# A minibinder for the strand edge and helix face of bacterioferritin

This site poses a mixed chemical problem: an exposed strand offers backbone hydrogen bonds, while the helix beside it mingles greasy side chains with amides and acids. The target is bacterioferritin, an iron-storage protein, from a Clostridia bacterium.

Target sequence: MQGSPKLIEALNALLADELAAINQYIVHAEMCEDWGYGKLHKSFEKRAIREMIHAEKLIGRILFLGGTPIVSNLGEIHIGSTVPKQLEYDREAEERAIKAYNDAIVLASEERDYATRDMLQDILNDEDEHLDELEEMLDQIEQMTLPMFLATQVE

Starting binder: DDNDITVVFDRYEKDGKTRLRLDIYGSPDNLHLLKKFIDIMSKRTNSRVISIEKEDEKLRVILEEKD

Predicted structure:
């Protein structure tokens, strides 16, 4: 099937963001493991795996539409030196992703590509869930203090 | 915070091997985070550091896939 050049370009932009997020979340996961925060390690690692699934879906859709997946542009990542900074950078990455997925959903609808729109909606819903989890952890840090929060994250 | 880093990176091919160019911005005083980040990326990509160059406000690190 031949997709519009605009839609393929938008899907490749989302793919670049997903690849950046994978690296950022893995680095944060490994830093938390090094610090001994096993629950945070698992949470970040699970999210990196979910972003890998998002990237796989985007690649598959780009190929179906007759496009070429671009995997060489890995983008920009932000590495927090502390857990609150890691959560804040990840929250900001999710907020940017949610905006980009909403924009791509509009474009897919304008192109009458409802199969792409549905796939993007499923990913967007997963990004919303991740944002909610990040905001919950940031709220917990504010309410119980960082040392208390970190104590709950030791496995 | 001043100890955080921002990384811009690209993947490219040279002489049949995959390379990663890491342009690292951030406080030079956080050598532990910098070393940890480079170690994580080297392990993740099965690569070795082949160059490190300081340029103005960034550190450019090149990783090349192992044989």
């Amino acid at each position: 099937m031949q997709g519009s050049p605009k839609l393929i370009e938008a899907l490749n932009a989302l793919l670049a963001d997903e690849l950046a997020a994978i690296n950022q979340y893995i680095v944060h996961a490994e830093m938390c493991e090094d610090w001994g925060y096993g629950k945070l390690h698992k949470s970040f690692e699970k999210r990196a795996i979910r972003e890998m699934i998002h990237a796989e879906k985007l690649i598959g859709r780009i190929l179906f539409l007759g496009g070429t997946p671009i995997v060489s542009n890995l983008g920009e990542i932000h590495i927090g030196s502390t857990v609150p900074k890691q959560l804040e950078y990840d929250r900001e990455a999710e907020e940017r992703a949610i905006k980009a997925y909403n924009d791509a959903i509009v474009l897919a609808s304008e192109e009458r590509d409802y199969a792409t729109r549905d796939m993007l909606q499923d990913i967007l819903n997963d990004e919303d869930e991740h944002l909610d989890e990040l905001e919950e952890m940031l709220d917990q840090i504010e309410q119980m203090t960082l040392p208390m929060f970190l104590a709950t994250q030791v496995e | 915070d001043d100890n955080d880093i921002t990384v811009v990176f690209d993947r490219y091919e040279k002489d049949g091997k995959t390379r990663l160019r890491l342009d690292i911005y951030g406080s030079p005083d956080n050598l532990h985070l910098l070393k940890k980040f480079i170690d994580i990326m080297s392990k993740r990509t099965n690569s070795r550091v082949i160059s490190i160059e300081k340029e103005d406000e960034k550190l450019r690190v090149i990783l090349e896939e192992k044989d």

All structures and binding changes here are computed, and none is measured at the bench.

The binder's first strand starts out paired with the target's stretch from S72 to I79. Its helix lies across target N23, I26, V27, E30, M31 and D34, and its N-terminal loop reaches target S81, K85 and Y89. Each round makes substitutions in the current lead, initially the starting binder.

## The helix face and its supporting sheet

Round 1. F37P is predicted to shift binding sharply for the worse. Binder F37 rests on target V27 and I77, and the variant has no reliable placement. Proline probably both removes that hydrophobic cover and disrupts the helix.

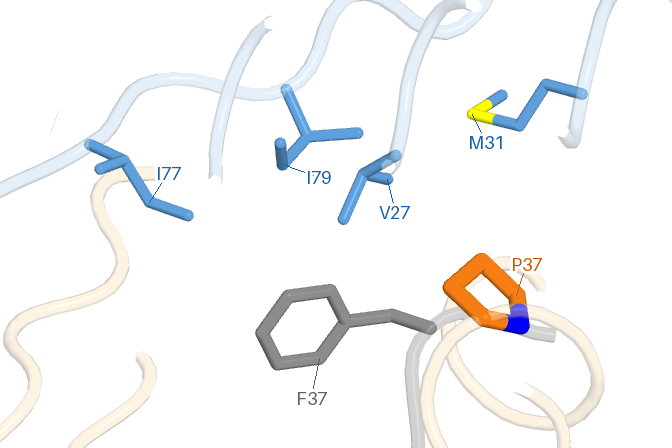
F37P overlaid on the earlier pose near target V27, M31, I77 and I79, with the old side chain gray, the new orange and target residues blue. Each close-up shows one of several predicted models, with close polar atoms joined by dashes; only those that persist from model to model count as bonds in the text.

Round 2. The short version for K36Q with R44W: likely much better binding. On the binder helix, Q36 trades a salt bridge to target D34 for a hydrogen bond and meets target M31. W44 keeps arginine's contacts with target N23 and I26 and adds M52, plausibly because indole combines a hydrogen-bond donor with a broad nonpolar face. Binder F9 also gains a backbone bond to target L74, and binder M41 reaches target V27. The pair shares the credit and enters the current lead.

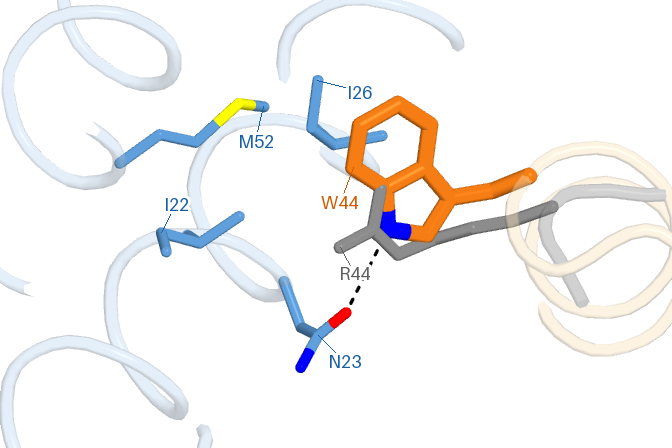
R44W with target I22, N23, I26 and M52.

Round 3. T6Y, R11S, I40W and W44V, against the current lead: predicted far worse. No dependable pose emerges. Binder T6 and R11 had touched the target strand, while binder I40 had covered target V27 and E30. Crowding at 40 and lost reach at 44 are possible causes, but cannot be separated.

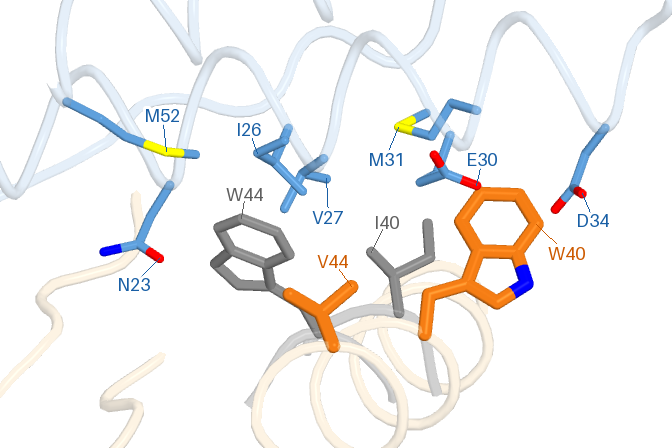
I40W and W44V overlaid on the earlier pose near target N23, I26, V27, E30 and M52.

Round 4. I50V leaves predicted binding about where it was. Neither side chain, on the binder's third strand, holds a lasting target contact. I50 stays.

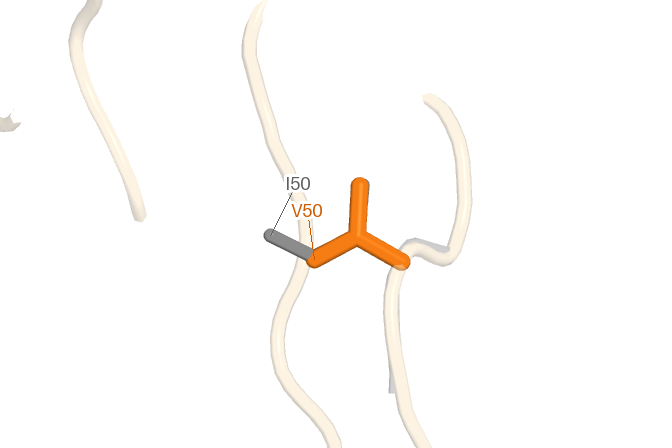
I50V, with no target residue near enough to draw.

Round 5. In brief, for W44T: likely much worse binding. Threonine only grazes target N23 and I26, losing the hydrogen bond and the reach to target M52. The binder's F9 bond to target L74, M41 contact with target V27 and D4 contact with target K85 also vanish. This lone substitution suggests that tryptophan helps seat the wider interface.

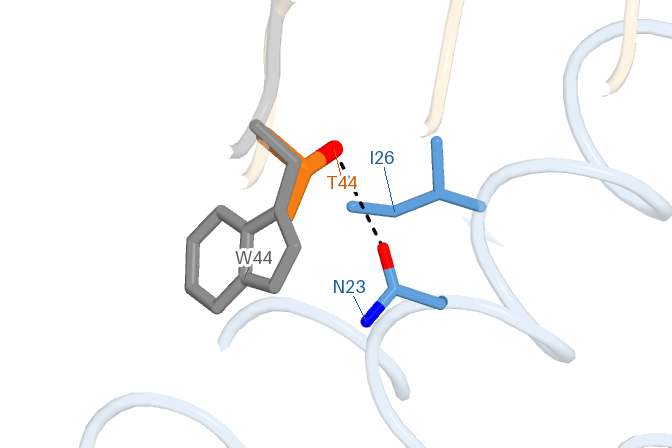
W44T with target N23 and I26, the old binder overlaid on the new pose.

## The paired strand, N-terminal loop and adjoining helix

Round 6. F9M, relative to the current lead: predicted better. Like phenylalanine, methionine on this strand touches target N23, L74 and I77, with backbone bonds to L74 and G75. The unchanged contacts do not explain the gain, though a flexible chain may fit more comfortably. M9 is carried forward.

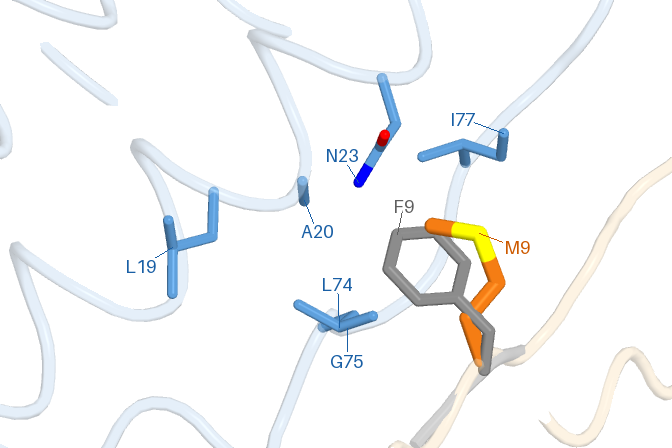
F9M with target L19, A20, N23, L74, G75 and I77.

Round 7. V7T, V8D, I40V and M41N together shift predicted binding strongly downward. The variant finds no settled position. Binder V7 had lain against target I77, V8 against target E76, and I40 and M41 against target V27. Less hydrophobic cover and an acid beside E76 could each contribute.

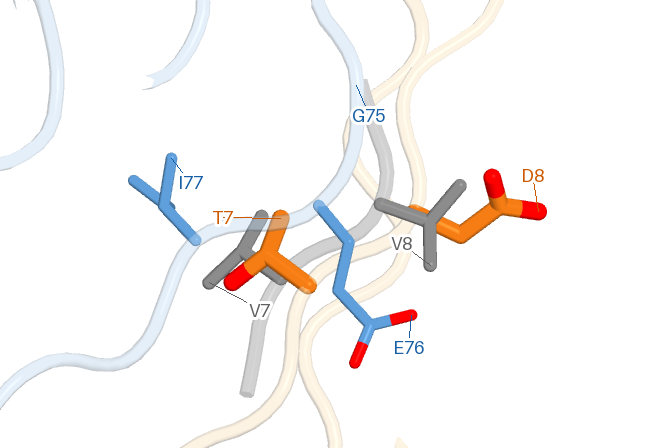
V7T and V8D overlaid on the earlier pose near target G75, E76 and I77.

Round 8. The short version for D1E with Q36I: likely worse binding. The binder's first residue loses the salt bridge it now makes with target K85. At 36, isoleucine cannot hydrogen bond to target D34 and only brushes M31. Either loss could matter, and the pair is dropped.

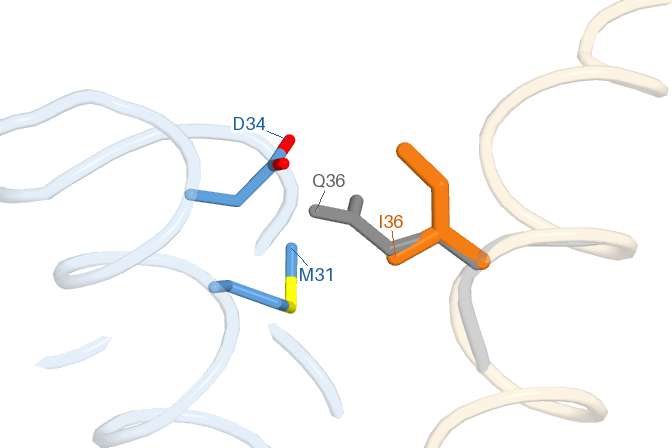
Q36I with target M31 and D34.

Round 9. N3Y, D10N, R11A and E13I, against the current lead: predicted better. Binder N3 had only skimmed target S81, whereas Y3 lies against target H78 and Y89 and hydrogen bonds to E92, using both ring and hydroxyl. Binder A11 keeps the backbone bond to target S72 but sheds arginine's other contacts. Binder N10 touches lightly, and I13 makes no steady contact. Tyrosine is an appealing but untested explanation, and all four are carried forward.

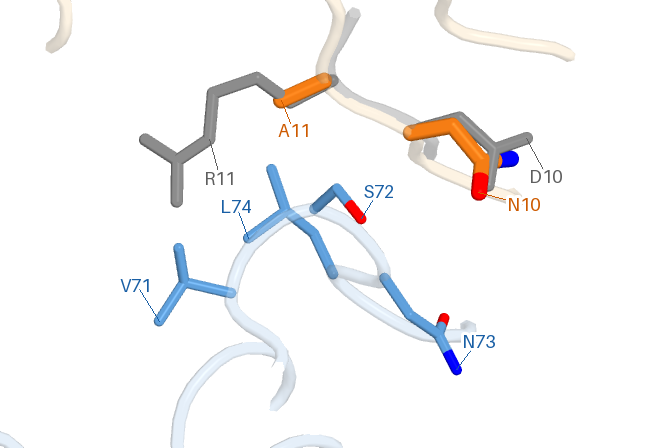
R11A and D10N with target V71, S72, N73 and L74.

Round 10. I5D, N10M, L20I and F37Y, placed in the current lead, are expected to weaken binding greatly. No trustworthy pose results. Binder I5 had packed against target I79, and binder F37 against target V27, I77 and I79. A charge or hydroxyl may be hard to bury there. Positions 10 and 20 had only glancing contacts.

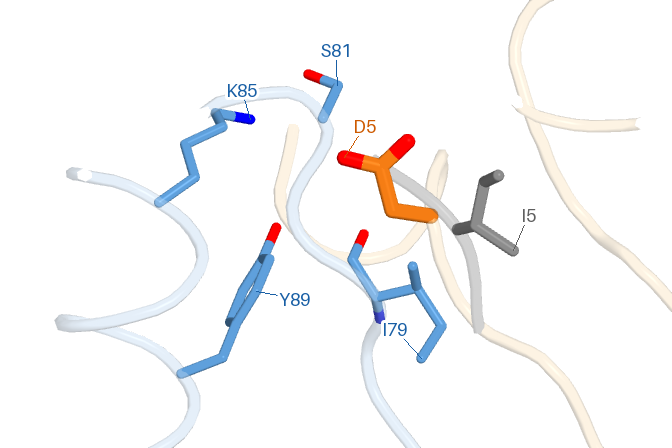
I5D overlaid with target I79, S81, K85 and Y89.

Round 11. In brief, for D2P, V7E, L20V and W44Y: likely much worse binding. The variant cannot be placed with confidence. Glutamate brings charge to the strand position that had covered target I77, and tyrosine may not reproduce tryptophan's fit at target N23, I26 and M52. Neither is tested alone.

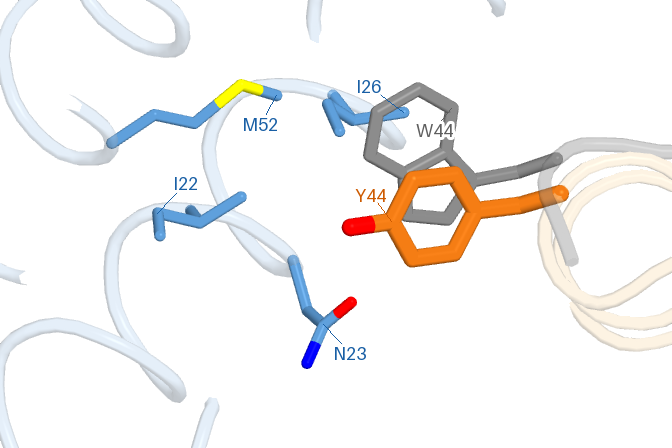
W44Y with target I22, N23, I26 and M52.

Round 12. D2F, N10F, Q36E and M41R, against the current lead: predicted far worse. Binder E36 puts a negative charge near target D34, replacing a hydrogen bond. Binder R41 leaves target V27 and bonds to target N23, while binder W44 loses its bond to that residue. Binder I40 also slips off target V27, and F37 off target I79. New packing, including binder F10 on target S72, apparently cannot compensate.

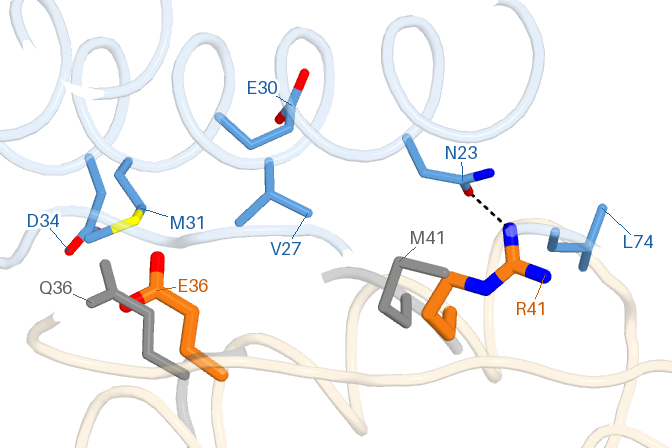
Q36E and M41R with target N23, V27, E30, M31 and D34.

Round 13. Y3R, I5T, T6F and I40L move predicted binding far in the unfavorable direction. No convincing pose remains. The set removes the tyrosine that bonded to target E92, the threonine that bonded to target H78 and the isoleucines against target I79 and V27. The blame cannot be divided.

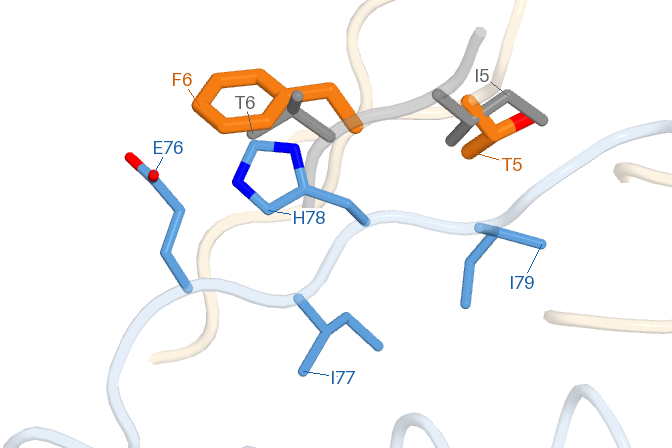
T6F and I5T with target E76, I77, H78 and I79.

## Strands and connecting loops of the binder

Round 14. The short version for L20I: likely no real change. Both isomers, on the binder's second strand, just graze target L74. This suggests L20I alone does not explain round 10. L20 stays.

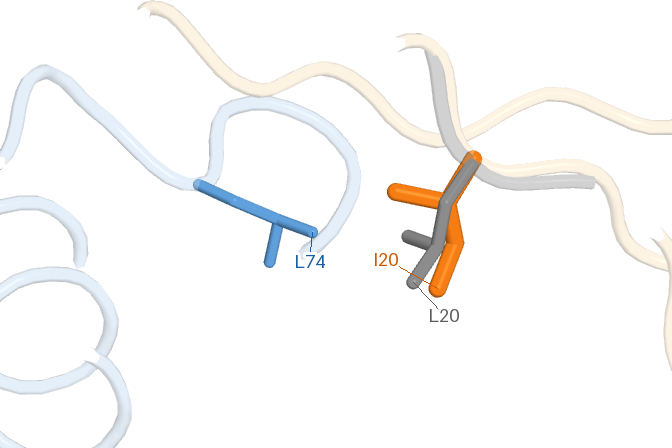
L20I with target L74.

Round 15. K14F with K58H, against the current lead: predicted equivalent. Neither strand position engages the target steadily before or after, so the new rings apparently have nothing to cover. Both lysines stay.

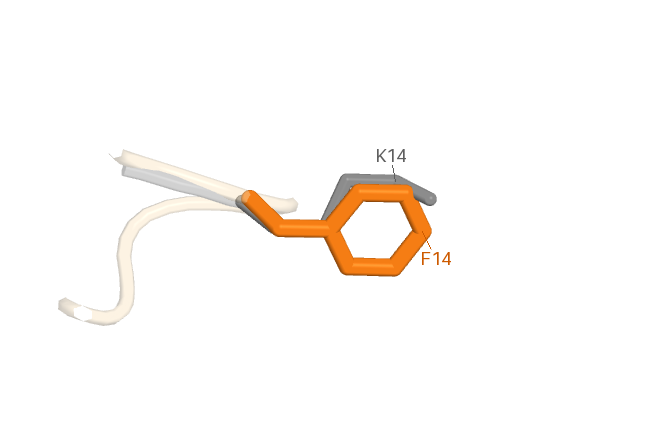
K14F, with no target residue near enough to draw.

Round 16. D29E with N30A leaves expected binding essentially unmoved. In this binder loop, 29 remains out of steady contact and 30 loses only a faint touch on target S81. The pair is not kept.

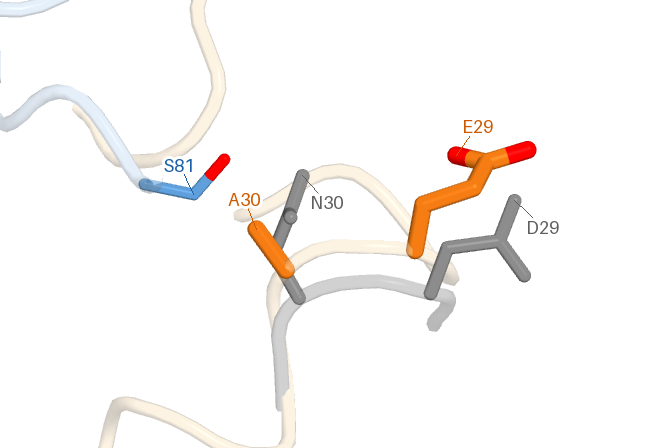
N30A and D29E with target S81.

Round 17. In brief, for I52M with E57D: likely no change. These binder positions, in the third strand and a loop, make no persistent target contact in either form. The current lead stands.

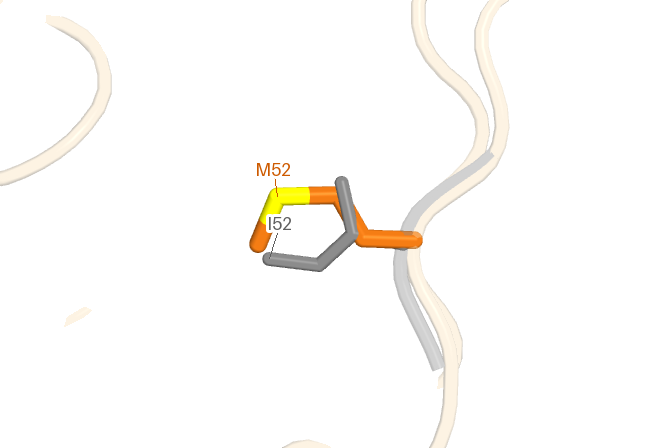
I52M, with no target residue near enough to draw.

## The whole interface

The best design is that of round 9, carrying N3Y, F9M, D10N, R11A, E13I, K36Q and R44W. Its modelled interface is confident, and its predicted binding is far better than the starting binder's.

Final binder: DDYDITVVMNAYIKDGKTRLRLDIYGSPDNLHLLKQFIDIMSKWTNSRVISIEKEDEKLRVILEEKD

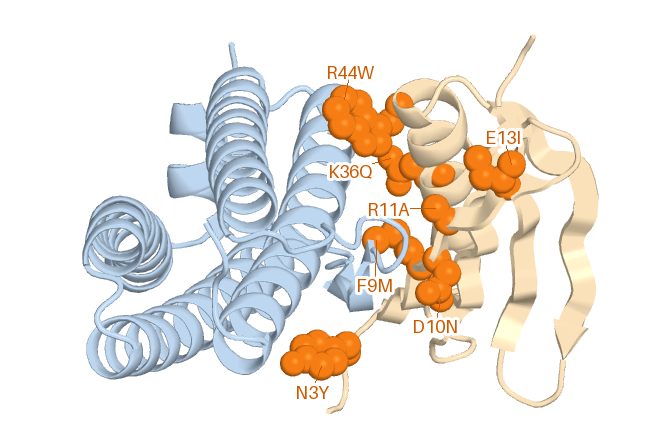
The final complex, with the target pale blue, the binder pale orange and side chains that differ from the start as orange spheres.

The predictions favor a binder strand paired through positions 5, 7, 9 and 11, with nonpolar I5, V7 and M9 covering target I79, I77 and L74, and T6 bonding to target H78. On the binder helix they favor hydrophobic F37, I40 and M41 around target V27, and a large, hydrogen-bonding W44 at target N23, I26 and M52. Single substitutions support the choices at 9, 37 and 44.

On less direct evidence, they favor a neutral hydrogen-bonding side chain at binder 36 facing target D34, tyrosine at 3 reaching target E92, and an acid at 4 beside target S81 and K85.

They disfavor proline at 37 and a short side chain such as threonine at 44. Grouped substitutions also warn against polar groups at 5, 7, 37 and 41, and against acids facing target D34 or E76. Positions with little target contact offer no predicted gain when changed by themselves.